# Side-chain changes in an antibody Fv designed against a YecA family protein

The target was a YecA family protein from Pseudomonadota, possibly a single domain of it.

Target sequence: MFDDANGPKLIYSKYGGPIEEDGITVEVRIYRLETSNEWTLEVVDDTGTSTVWEGTFSSDREAFIEFKLTVEEEGMVTFLNDPLDSEVAPVVRH

Starting Fv, numbered sequentially along each chain: VH: QVQLQQSAAELARPGASVKMSCKASGYSFRKHAIHWIKQRPGQGLEWIGYIRASNGKTEYNQKFRDKTTLTADKSSSTAYMQLSSLTSEDSAVYYCARLASPGSRNSYWGQGTLVTVSA VL: QAVVTQESALTTSPGETVTLTCRSSTGAVTEDHYANWVQEKPDHLFTGLIGGTSNRLPGVPARFSGSLIGDKAALTITGAQTEDEAIYFCALRYSSHWVFGGGTKLTVL

This is the structural model for those sequences.
Amino acid sequence: MFDDANGPKLIYSKYGGPIEEDGITVEVRIYRLETSNEWTLEVVDDTGTSTVWEGTFSSDREAFIEFKLTVEEEGMVTFLNDPLDSEVAPVVRH
Amino acid sequence: QVQLQQSAAELARPGASVKMSCKASGYSFRKHAIHWIKQRPGQGLEWIGYIRASNGKTEYNQKFRDKTTLTADKSSSTAYMQLSSLTSEDSAVYYCARLASPGSRNSYWGQGTLVTVSA
Amino acid sequence: QAVVTQESALTTSPGETVTLTCRSSTGAVTEDHYANWVQEKPDHLFTGLIGGTSNRLPGVPARFSGSLIGDKAALTITGAQTEDEAIYFCALRYSSHWVFGGGTKLTVL
Repeated sequence: MFDDANGPKLIYSKYGGPIEEDGITVEVRIYRLETSNEWTLEVVDDTGTSTVWEGTFSSDREAFIEFKLTVEEEGMVTFLNDPLDSEVAPVVRH
Repeated sequence: QVQLQQSAAELARPGASVKMSCKASGYSFRKHAIHWIKQRPGQGLEWIGYIRASNGKTEYNQKFRDKTTLTADKSSSTAYMQLSSLTSEDSAVYYCARLASPGSRNSYWGQGTLVTVSA
Repeated sequence: QAVVTQESALTTSPGETVTLTCRSSTGAVTEDHYANWVQEKPDHLFTGLIGGTSNRLPGVPARFSGSLIGDKAALTITGAQTEDEAIYFCALRYSSHWVFGGGTKLTVL
């Protein structure tokens, strides 16, 4: 029961998947632990750079809307790796 | 260290135009929108609009749509705001800022540019 | 256009808990308004405190917290300090647009 063969079991939302806009493709991942009702939003660019929202969402639809609003305000470029970005932001990759 | 450095105070006459700048440093300029905010003396804040630095897309408060023009220069990491057809009601301190909006994780404010419109 | 309303002034004392509120003319404030709280100190020094209703921004002291209380957004300072004397603005997002409240002058005596 506690010992998954490959780690914790995740449930992935159908709202996630590859999304292309502005000539940029990202993988939108919206997931929760099987034992949780709280969803995580993660966006991964084509080089494997991950942006993870620090908070959680009560529904997968709300997580997807957050992604869409982020793209509308900041653009898809906000998810790309940029070596000039010295700003410290919470990024959860585990 | 993230910094938004704004241009010096402006003294202008009614009917003129002014253009002020907001130079960003310490983060990837193209990854975040720059918002502009007006503060009249002794009064609160009014949101003017934003510009998406990556492609120049703008959103304006309708009140300022015919008054302001927002632009950005990625090569210098600088956002600009032009005010046109100045009146005494345009006398204010103007701020550039990053706001904690959807997907944005922090808020940073410039020091403000004072615009004084005087006959 | 929406109007965002805050208390004009509040007075508290060091060590006390004080709550500032932010009301929308359009109805209840929700998570969709992405309430922001910003502190203004003398010489036009603006510091973001809270974004997205309750997310404390990096470097902001733990005594500051954001929430929804009833139909309003709220900023709570738990154990106010003398350096918290400032003007506090809230901002609410309506679609892609933002509206600031009139600001609350907090006095700490």

All structures and outcomes described here were predicted by a model, and none was measured experimentally.

## Trial 1

The first trial combined heavy-chain Y50E + S101T with light-chain S96L. Y50 and S101 had packed against target E73, and S96 had hydrogen-bonded to target E72.

The model rated the variant about as likely to bind as the starting design, which was retained. In a different pose, T101 hydrogen-bonded to target E54, while E50 and L96 found no steady partner. The rearrangement obscured the effect of each change.

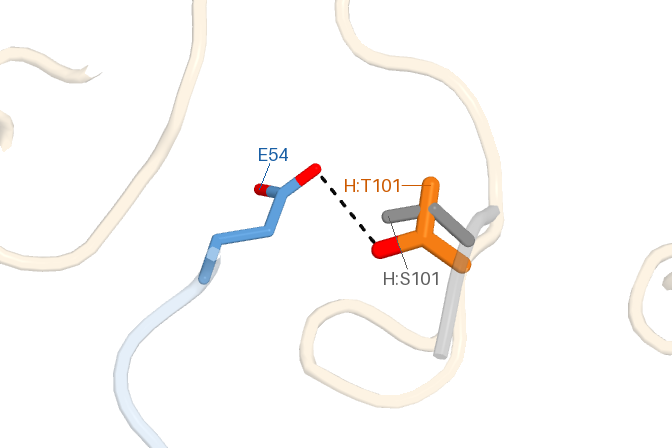
Heavy-chain S101T near target E54, with the old binder laid onto the new pose; in close-ups the old side chain is gray, the new one orange and target residues blue. Dashes in these pictures mark polar contacts in a single prediction; the text follows the consensus of the predictions, so the two can differ.

## Trial 2

Heavy-chain S104T in CDR-H3 was paired with light-chain R93L in CDR-L3. S104 had grazed target E74, and R93 had formed a salt bridge with target E73.

By the model, this design was far more likely to bind, and both changes were carried forward. T104 made only marginal contacts and L93 no steady ones, but light-chain W98 gained a hydrogen bond to target E73 and heavy-chain H35 packed against it. Removing the arginine may have let these rings engage the glutamate, although neither change was tested alone.

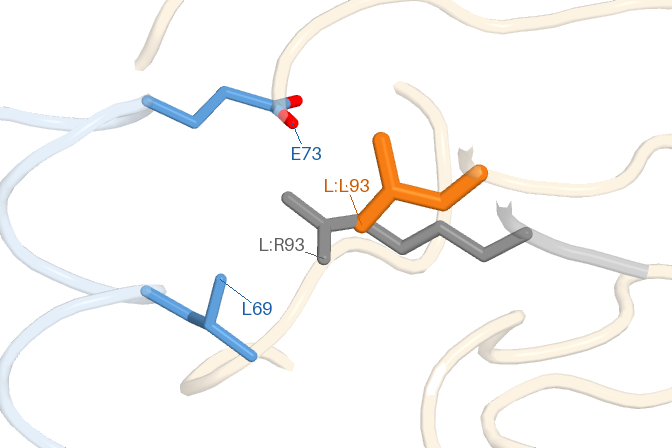
Light-chain R93L with target L69 and E73.

## Trial 3

Light-chain Y34I altered a CDR-L1 tyrosine that had hydrogen-bonded to target E66 and packed against target R93.

The predicted likelihood of binding rose, and this became the best design so far. The pose shifted, with I34 lying against target I65 and L69; light-chain E31 gained a hydrogen bond to target S59, and heavy-chain H32 one to target E74. A compact aliphatic side chain probably suited this nonpolar patch of helix better than a long ring with a polar tip.

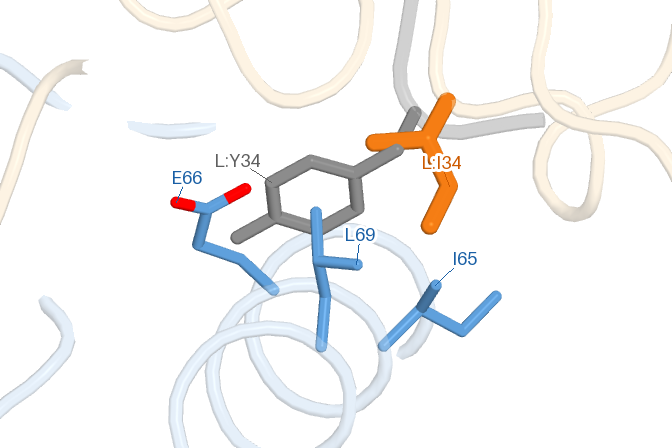
Light-chain Y34I with target I65, E66 and L69, the old binder laid onto the new pose.

## Trial 4

Heavy-chain A100L in CDR-H3 accompanied light-chain I34Y + T53I. A100 had no steady target contact, I34 had rested on target I65 and L69, and T53 in CDR-L2 on target E62.

The model found binding about equally likely, so the changes were set aside. L100 reached target L69 and E73, Y34 recovered its hydrogen bond to target E66, and I53 lost contact. The leucine's added packing may have offset losses on the light chain.

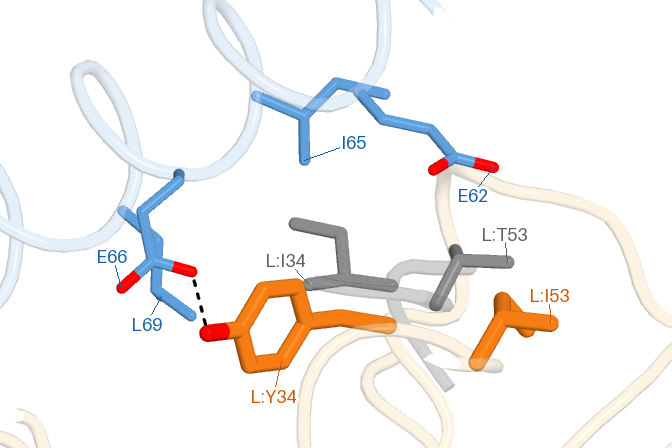
Light-chain I34Y + T53I with target E62, I65, E66 and L69.

## Trial 5

Heavy-chain A100L was next paired with light-chain W98V. A100 had no steady partner, whereas W98 in CDR-L3 had packed on target L69 and hydrogen-bonded to target E73.

Binding became far less likely in the model, and the pair was dropped. L100 touched target E73, but V98 made no steady contact. Valine has neither the reach nor the NH donor of an indole, making the lost tryptophan the likelier cause.

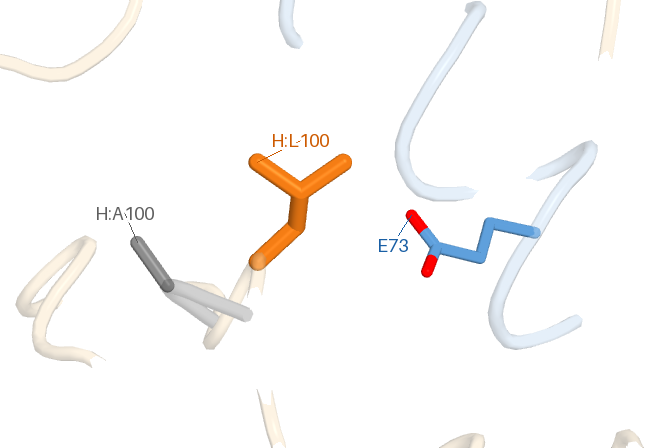
Heavy-chain A100L with target E73.

## Trial 6

Light-chain G51R + G52H + P58K changed CDR-L2 and the adjoining framework. G51 had no steady contact, G52 had brushed target F57, E62 and E66, and P58 had packed on target E54.

The predicted chance of binding was essentially unchanged, and none was kept. R51 formed a salt bridge with target E66, H52 hydrogen-bonded to target E62 and E66, and K58 barely reached target E54. Light-chain E31, however, lost its salt bridge to target R61, so gains and losses may have cancelled.

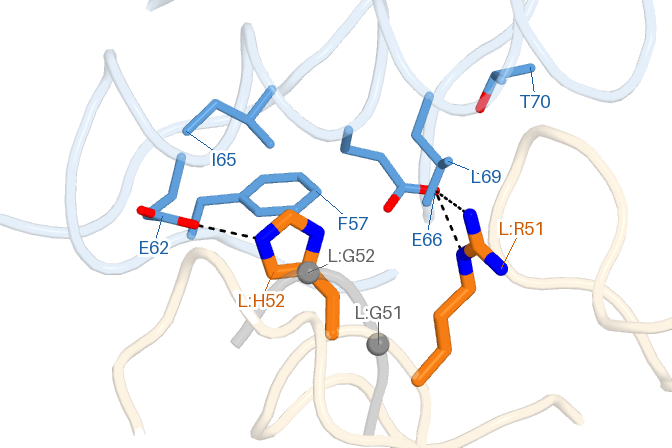
Light-chain G51R + G52H with target F57, E62, I65, E66, L69 and T70.

## Trial 7

Light-chain I34Y + T53I was tested with heavy-chain A100 left in place. I34 had contacted target I65 and L69, and T53 target E62.

The model judged this variant far less likely to bind, and it was discarded. The pose shifted, Y34 packed on target E66 and L69, and I53 had no steady partner. Neighboring light-chain E31 and S54 also lost contacts. This design differed from trial 4 only in lacking A100L, suggesting that the leucine had compensated for a poorer light-chain fit.

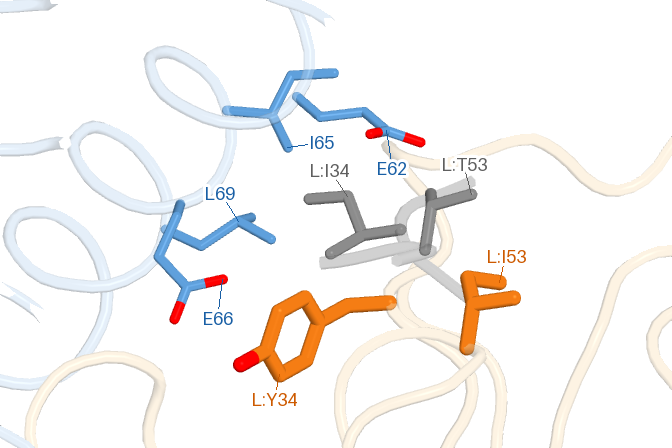
Light-chain I34Y + T53I with target E62, I65, E66 and L69.

## Trial 8

Heavy-chain H32N + P102R was combined with light-chain W98V. H32 in CDR-H1 had hydrogen-bonded to target E74, P102 in CDR-H3 had packed against target W53, T70 and F79, and W98 had engaged target L69 and E73.

This combination was predicted to be far less likely to bind and was rejected. The model could not place the antibody with confidence, so no new contacts could be assigned. W98V had now featured in both this decline and that of trial 5, though an arginine near the target's aromatic residues could also have contributed.

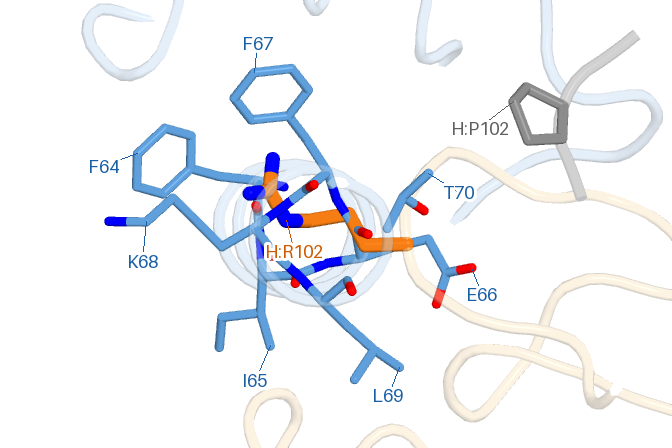
Heavy-chain P102R with target F64 through T70, the variant laid onto the earlier design's pose.

## Trial 9

Heavy-chain A100L was tested alone, replacing an alanine with no steady target contact.

The variant was no more or less likely to bind, by the model, and A100 stayed. L100 also lacked a steady partner, while polar contacts elsewhere were exchanged. Whether the leucine reached the target evidently depended on the other changes present.

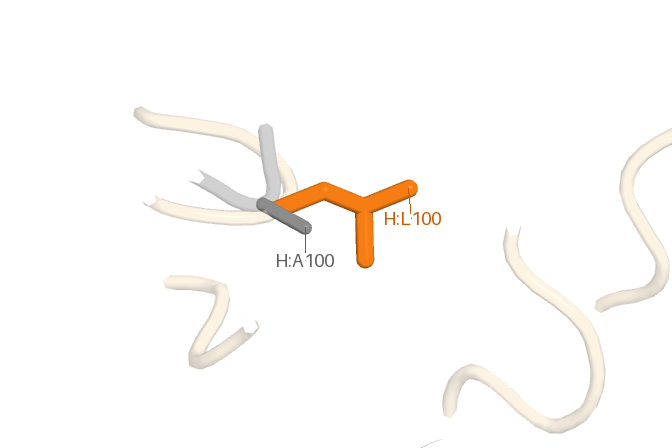
Heavy-chain A100L, with no target residue close enough to be drawn.

## Trial 10

In heavy-chain Y50F + L99Y + P102A, the original Y50 of CDR-H2 had packed on target E73 and hydrogen-bonded to the backbone of target E72. L99 had no steady contact, and P102 had touched target W53, T70 and F79.

The modelled likelihood of binding held level, and the set was not adopted. F50 still packed on target E73, A102 retained target W53 and F79, and Y99 made no steady contact. The tyrosine hydroxyl and proline ring appeared dispensable when nonpolar packing survived.

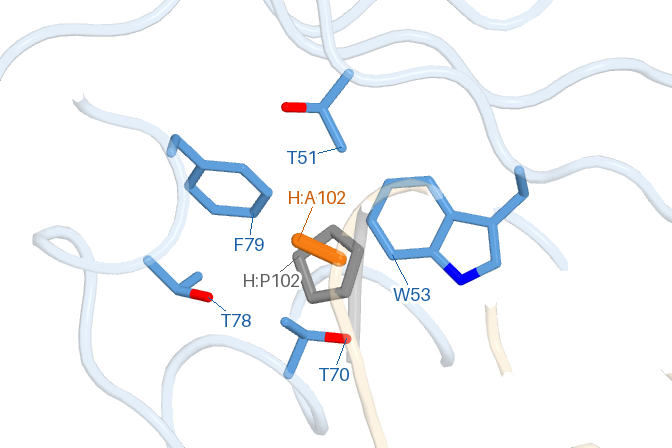
Heavy-chain P102A with target T51, W53, T70, T78 and F79.

## Trial 11

Heavy-chain R30K replaced a CDR-H1 arginine that had formed a salt bridge with target D82.

Binding remained about as likely in the model, and the arginine was retained. K30 only skimmed target V77 and D82. The salt bridge seemed to contribute little, although a new one between heavy-chain K57 and target E72 could have masked its loss.

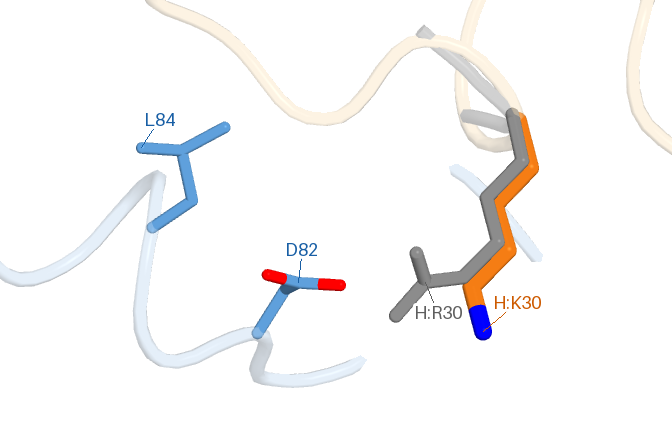
Heavy-chain R30K with target D82 and L84.

## Trial 12

Light-chain N55T changed a CDR-L2 asparagine that had hydrogen-bonded to the backbone of target E54 and T56 and packed on target F57.

The model made this design less likely to bind, so N55 was kept. T55 had only glancing contact with target T56 and F57. The shorter, branched threonine probably could not reproduce the amide's hydrogen bonds to this loop.

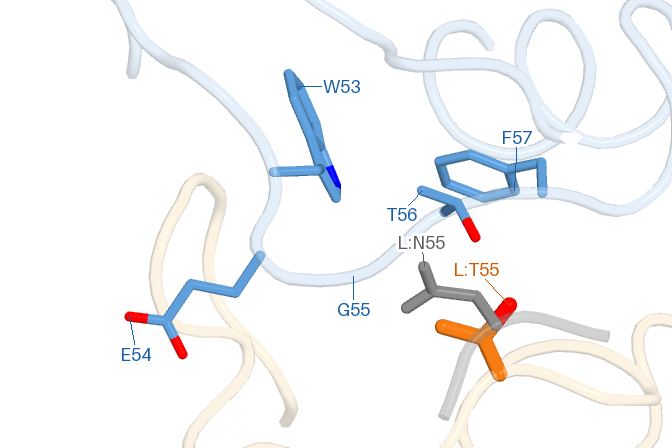
Light-chain N55T with target W53, E54, G55, T56 and F57.

## Trial 13

Heavy-chain K57Y joined light-chain D32E + R56F. K57 in CDR-H2 had grazed target E72, D32 in CDR-L1 had formed a salt bridge with target R61, and R56 in CDR-L2 had brushed target E54 and G55.

The predicted likelihood of binding fell sharply, and the changes were dropped. E32 kept the salt bridge and packed on target R61 and I65, while the new aromatic residues made little or no contact. These contacts did not explain so large a decline; losing positive charge against an acidic target was one possible cause.

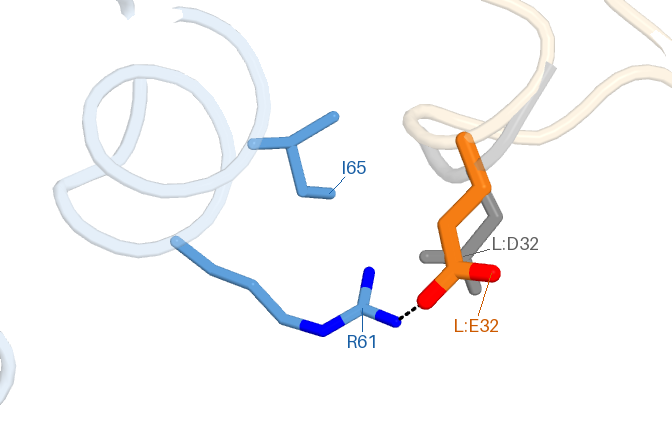
Light-chain D32E with target R61 and I65.

## Trial 14

Heavy-chain H35K replaced a CDR-H1 histidine that had hydrogen-bonded to target E73.

By the model, the lysine variant was less likely to bind, and it was not carried forward. K35 formed a salt bridge with target E73, but heavy-chain H32 lost its hydrogen bond to target E74, and heavy-chain R52 one to the target E73 backbone. As trial 2 had hinted, this glutamate seemed to prefer ring donors to a flexible cation.

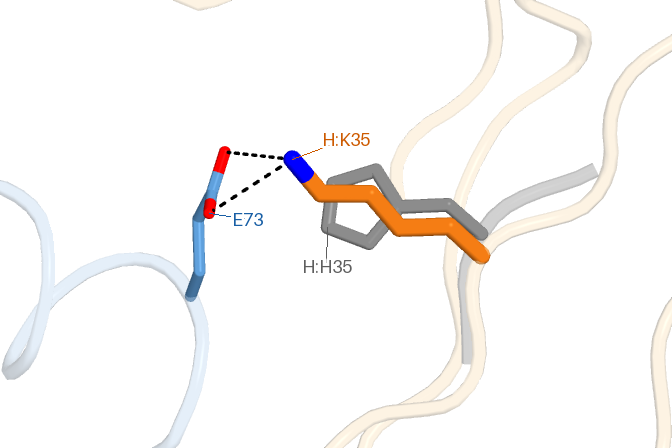
Heavy-chain H35K with target E73.

## Trial 15

Heavy-chain S101T was paired with light-chain D32N. S101 had lightly touched target E74, and D32 had made a salt bridge with target R61.

The pair left the design far less likely to bind in the model and was rejected. In a shifted pose, T101 hydrogen-bonded to target E74, and N32 to target E66 and the target E62 backbone. Neutralizing the aspartate may have released an anchor on target R61, but the changes were not separated.

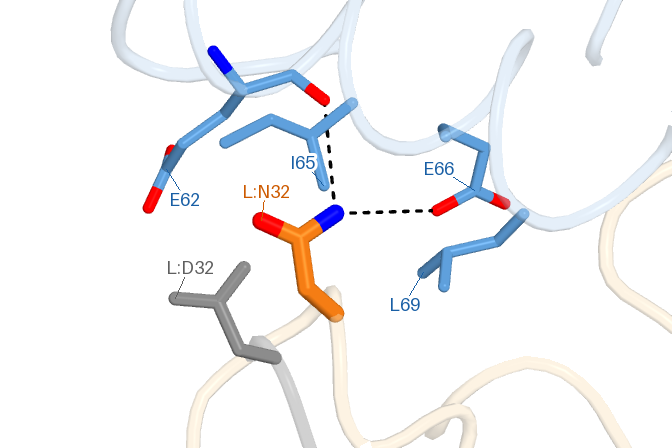
Light-chain D32N with target E62, I65, E66 and L69, the old binder laid onto the new pose.

## Trial 16

Heavy-chain Y27L in CDR-H1 was combined with light-chain S54T in CDR-L2. Y27 had grazed target D85, and S54 had hydrogen-bonded to target E62 and to both the backbone and side chain of target S58.

Binding was predicted to be less likely, and neither change was kept. L27 had no steady contact, and nearby heavy-chain S28 and K31 lost interactions with target D82. T54 preserved its hydrogen bonds except that to the target S58 side chain. Either a loosened CDR-H1 or the added methyl group could have been responsible.

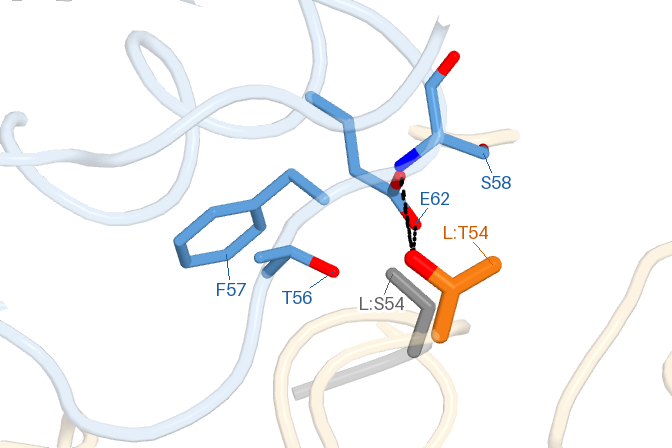
Light-chain S54T with target T56, F57, S58 and E62.

## Trial 17

Heavy-chain R52K accompanied light-chain T53V + R56T. R52 in CDR-H2 had hydrogen-bonded to the backbone of target V71, E72 and E73 and packed on target E74 and G75. T53 had rested on target E62, and R56 had brushed target E54 and G55.

The model rated the result far less likely to bind, leaving the best design so far in place. Of the backbone hydrogen bonds, K52 kept only that to target E72. V53 still packed on target E62, and T56 remained peripheral. Lysine probably could not span the helix-end carbonyls as a guanidinium did, though the light-chain changes may have shared the cost.

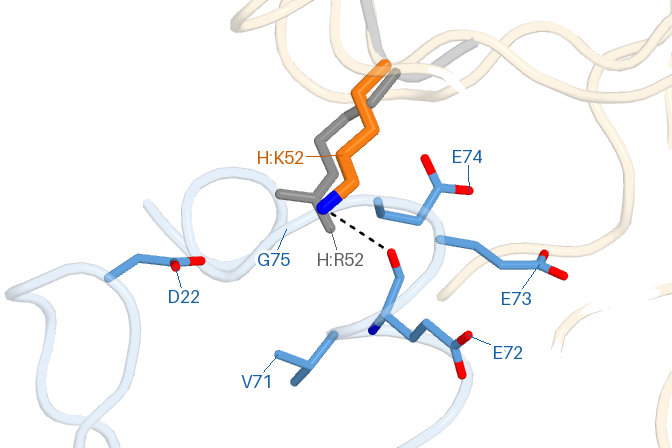
Heavy-chain R52K with target D22 and V71 through G75.

## Trial 18

Heavy-chain R30I + A100L was combined with light-chain L57F in CDR-L2. R30 had formed a salt bridge with target D82, while A100 and L57 had no steady target contacts.

This design was more likely to bind, by the model, and all the changes were kept. L100 packed against target L69, T70, E73 and E74; I30 made only marginal contacts and F57 no steady ones. Filling space along the target helix plausibly helped, but A100L alone had been neutral, so the gain belonged to the combination.

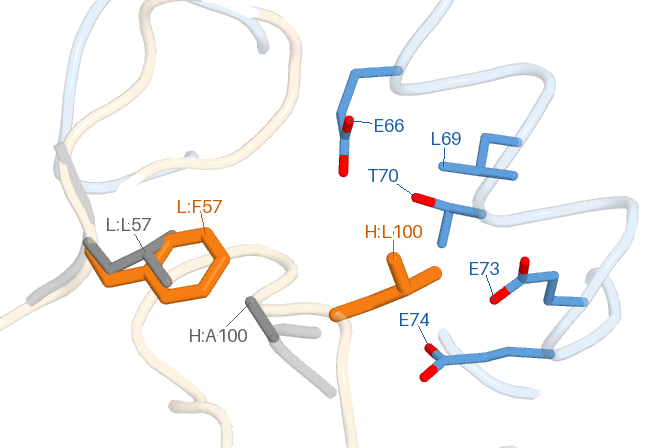
Heavy-chain A100L and light-chain L57F with target E66, L69, T70, E73 and E74.

## Final design and target preferences

The best design overall, from trial 18, carried heavy-chain R30I + A100L + S104T and light-chain Y34I + L57F + R93L. It had a confidently predicted interface and was far more likely to bind than the start, by the model.

Final sequence: VH: QVQLQQSAAELARPGASVKMSCKASGYSFIKHAIHWIKQRPGQGLEWIGYIRASNGKTEYNQKFRDKTTLTADKSSSTAYMQLSSLTSEDSAVYYCARLLSPGTRNSYWGQGTLVTVSA VL: QAVVTQESALTTSPGETVTLTCRSSTGAVTEDHIANWVQEKPDHLFTGLIGGTSNRFPGVPARFSGSLIGDKAALTITGAQTEDEAIYFCALLYSSHWVFGGGTKLTVL

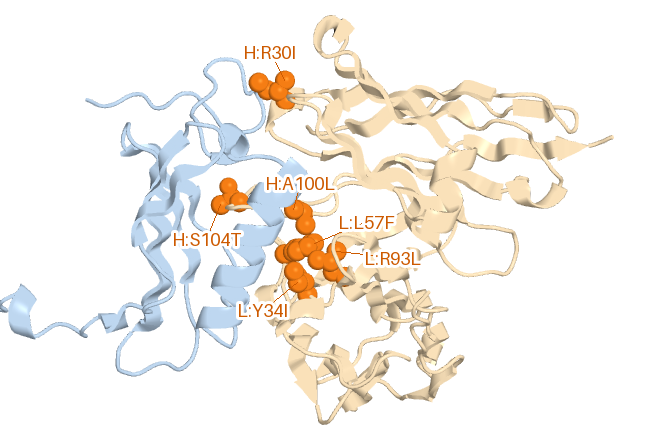
The final complex, with the target pale blue, the binder pale orange and side chains that differ from the start as orange spheres.

The predictions favored nonpolar packing along the target helix, with polar groups fitted around it. Isoleucine at light-chain 34 suited target I65 and L69, and leucine at heavy-chain 100 extended that packing in some combinations. Target E73 was best served by ring donors, heavy-chain H35 and light-chain W98, while the helix end appeared to favor arginine at heavy-chain 52.

On one flank, the predictions favored an amide at light-chain 55 for the target loop backbone and, less certainly, serine at light-chain 54 and an acid at light-chain 32 opposite target R61. On the other, heavy-chain K31 and R98 paired with target D85 and E87, although neither was varied.

The modelled results argued against shrinking light-chain W98, placing lysine at heavy-chain 35 and, tentatively, removing light-chain R56, which occurred only in combinations that fared poorly. Despite the target's acidity, extra salt bridges did not reliably raise the predicted likelihood of binding, and the final design had given up those of heavy-chain R30 and light-chain R93.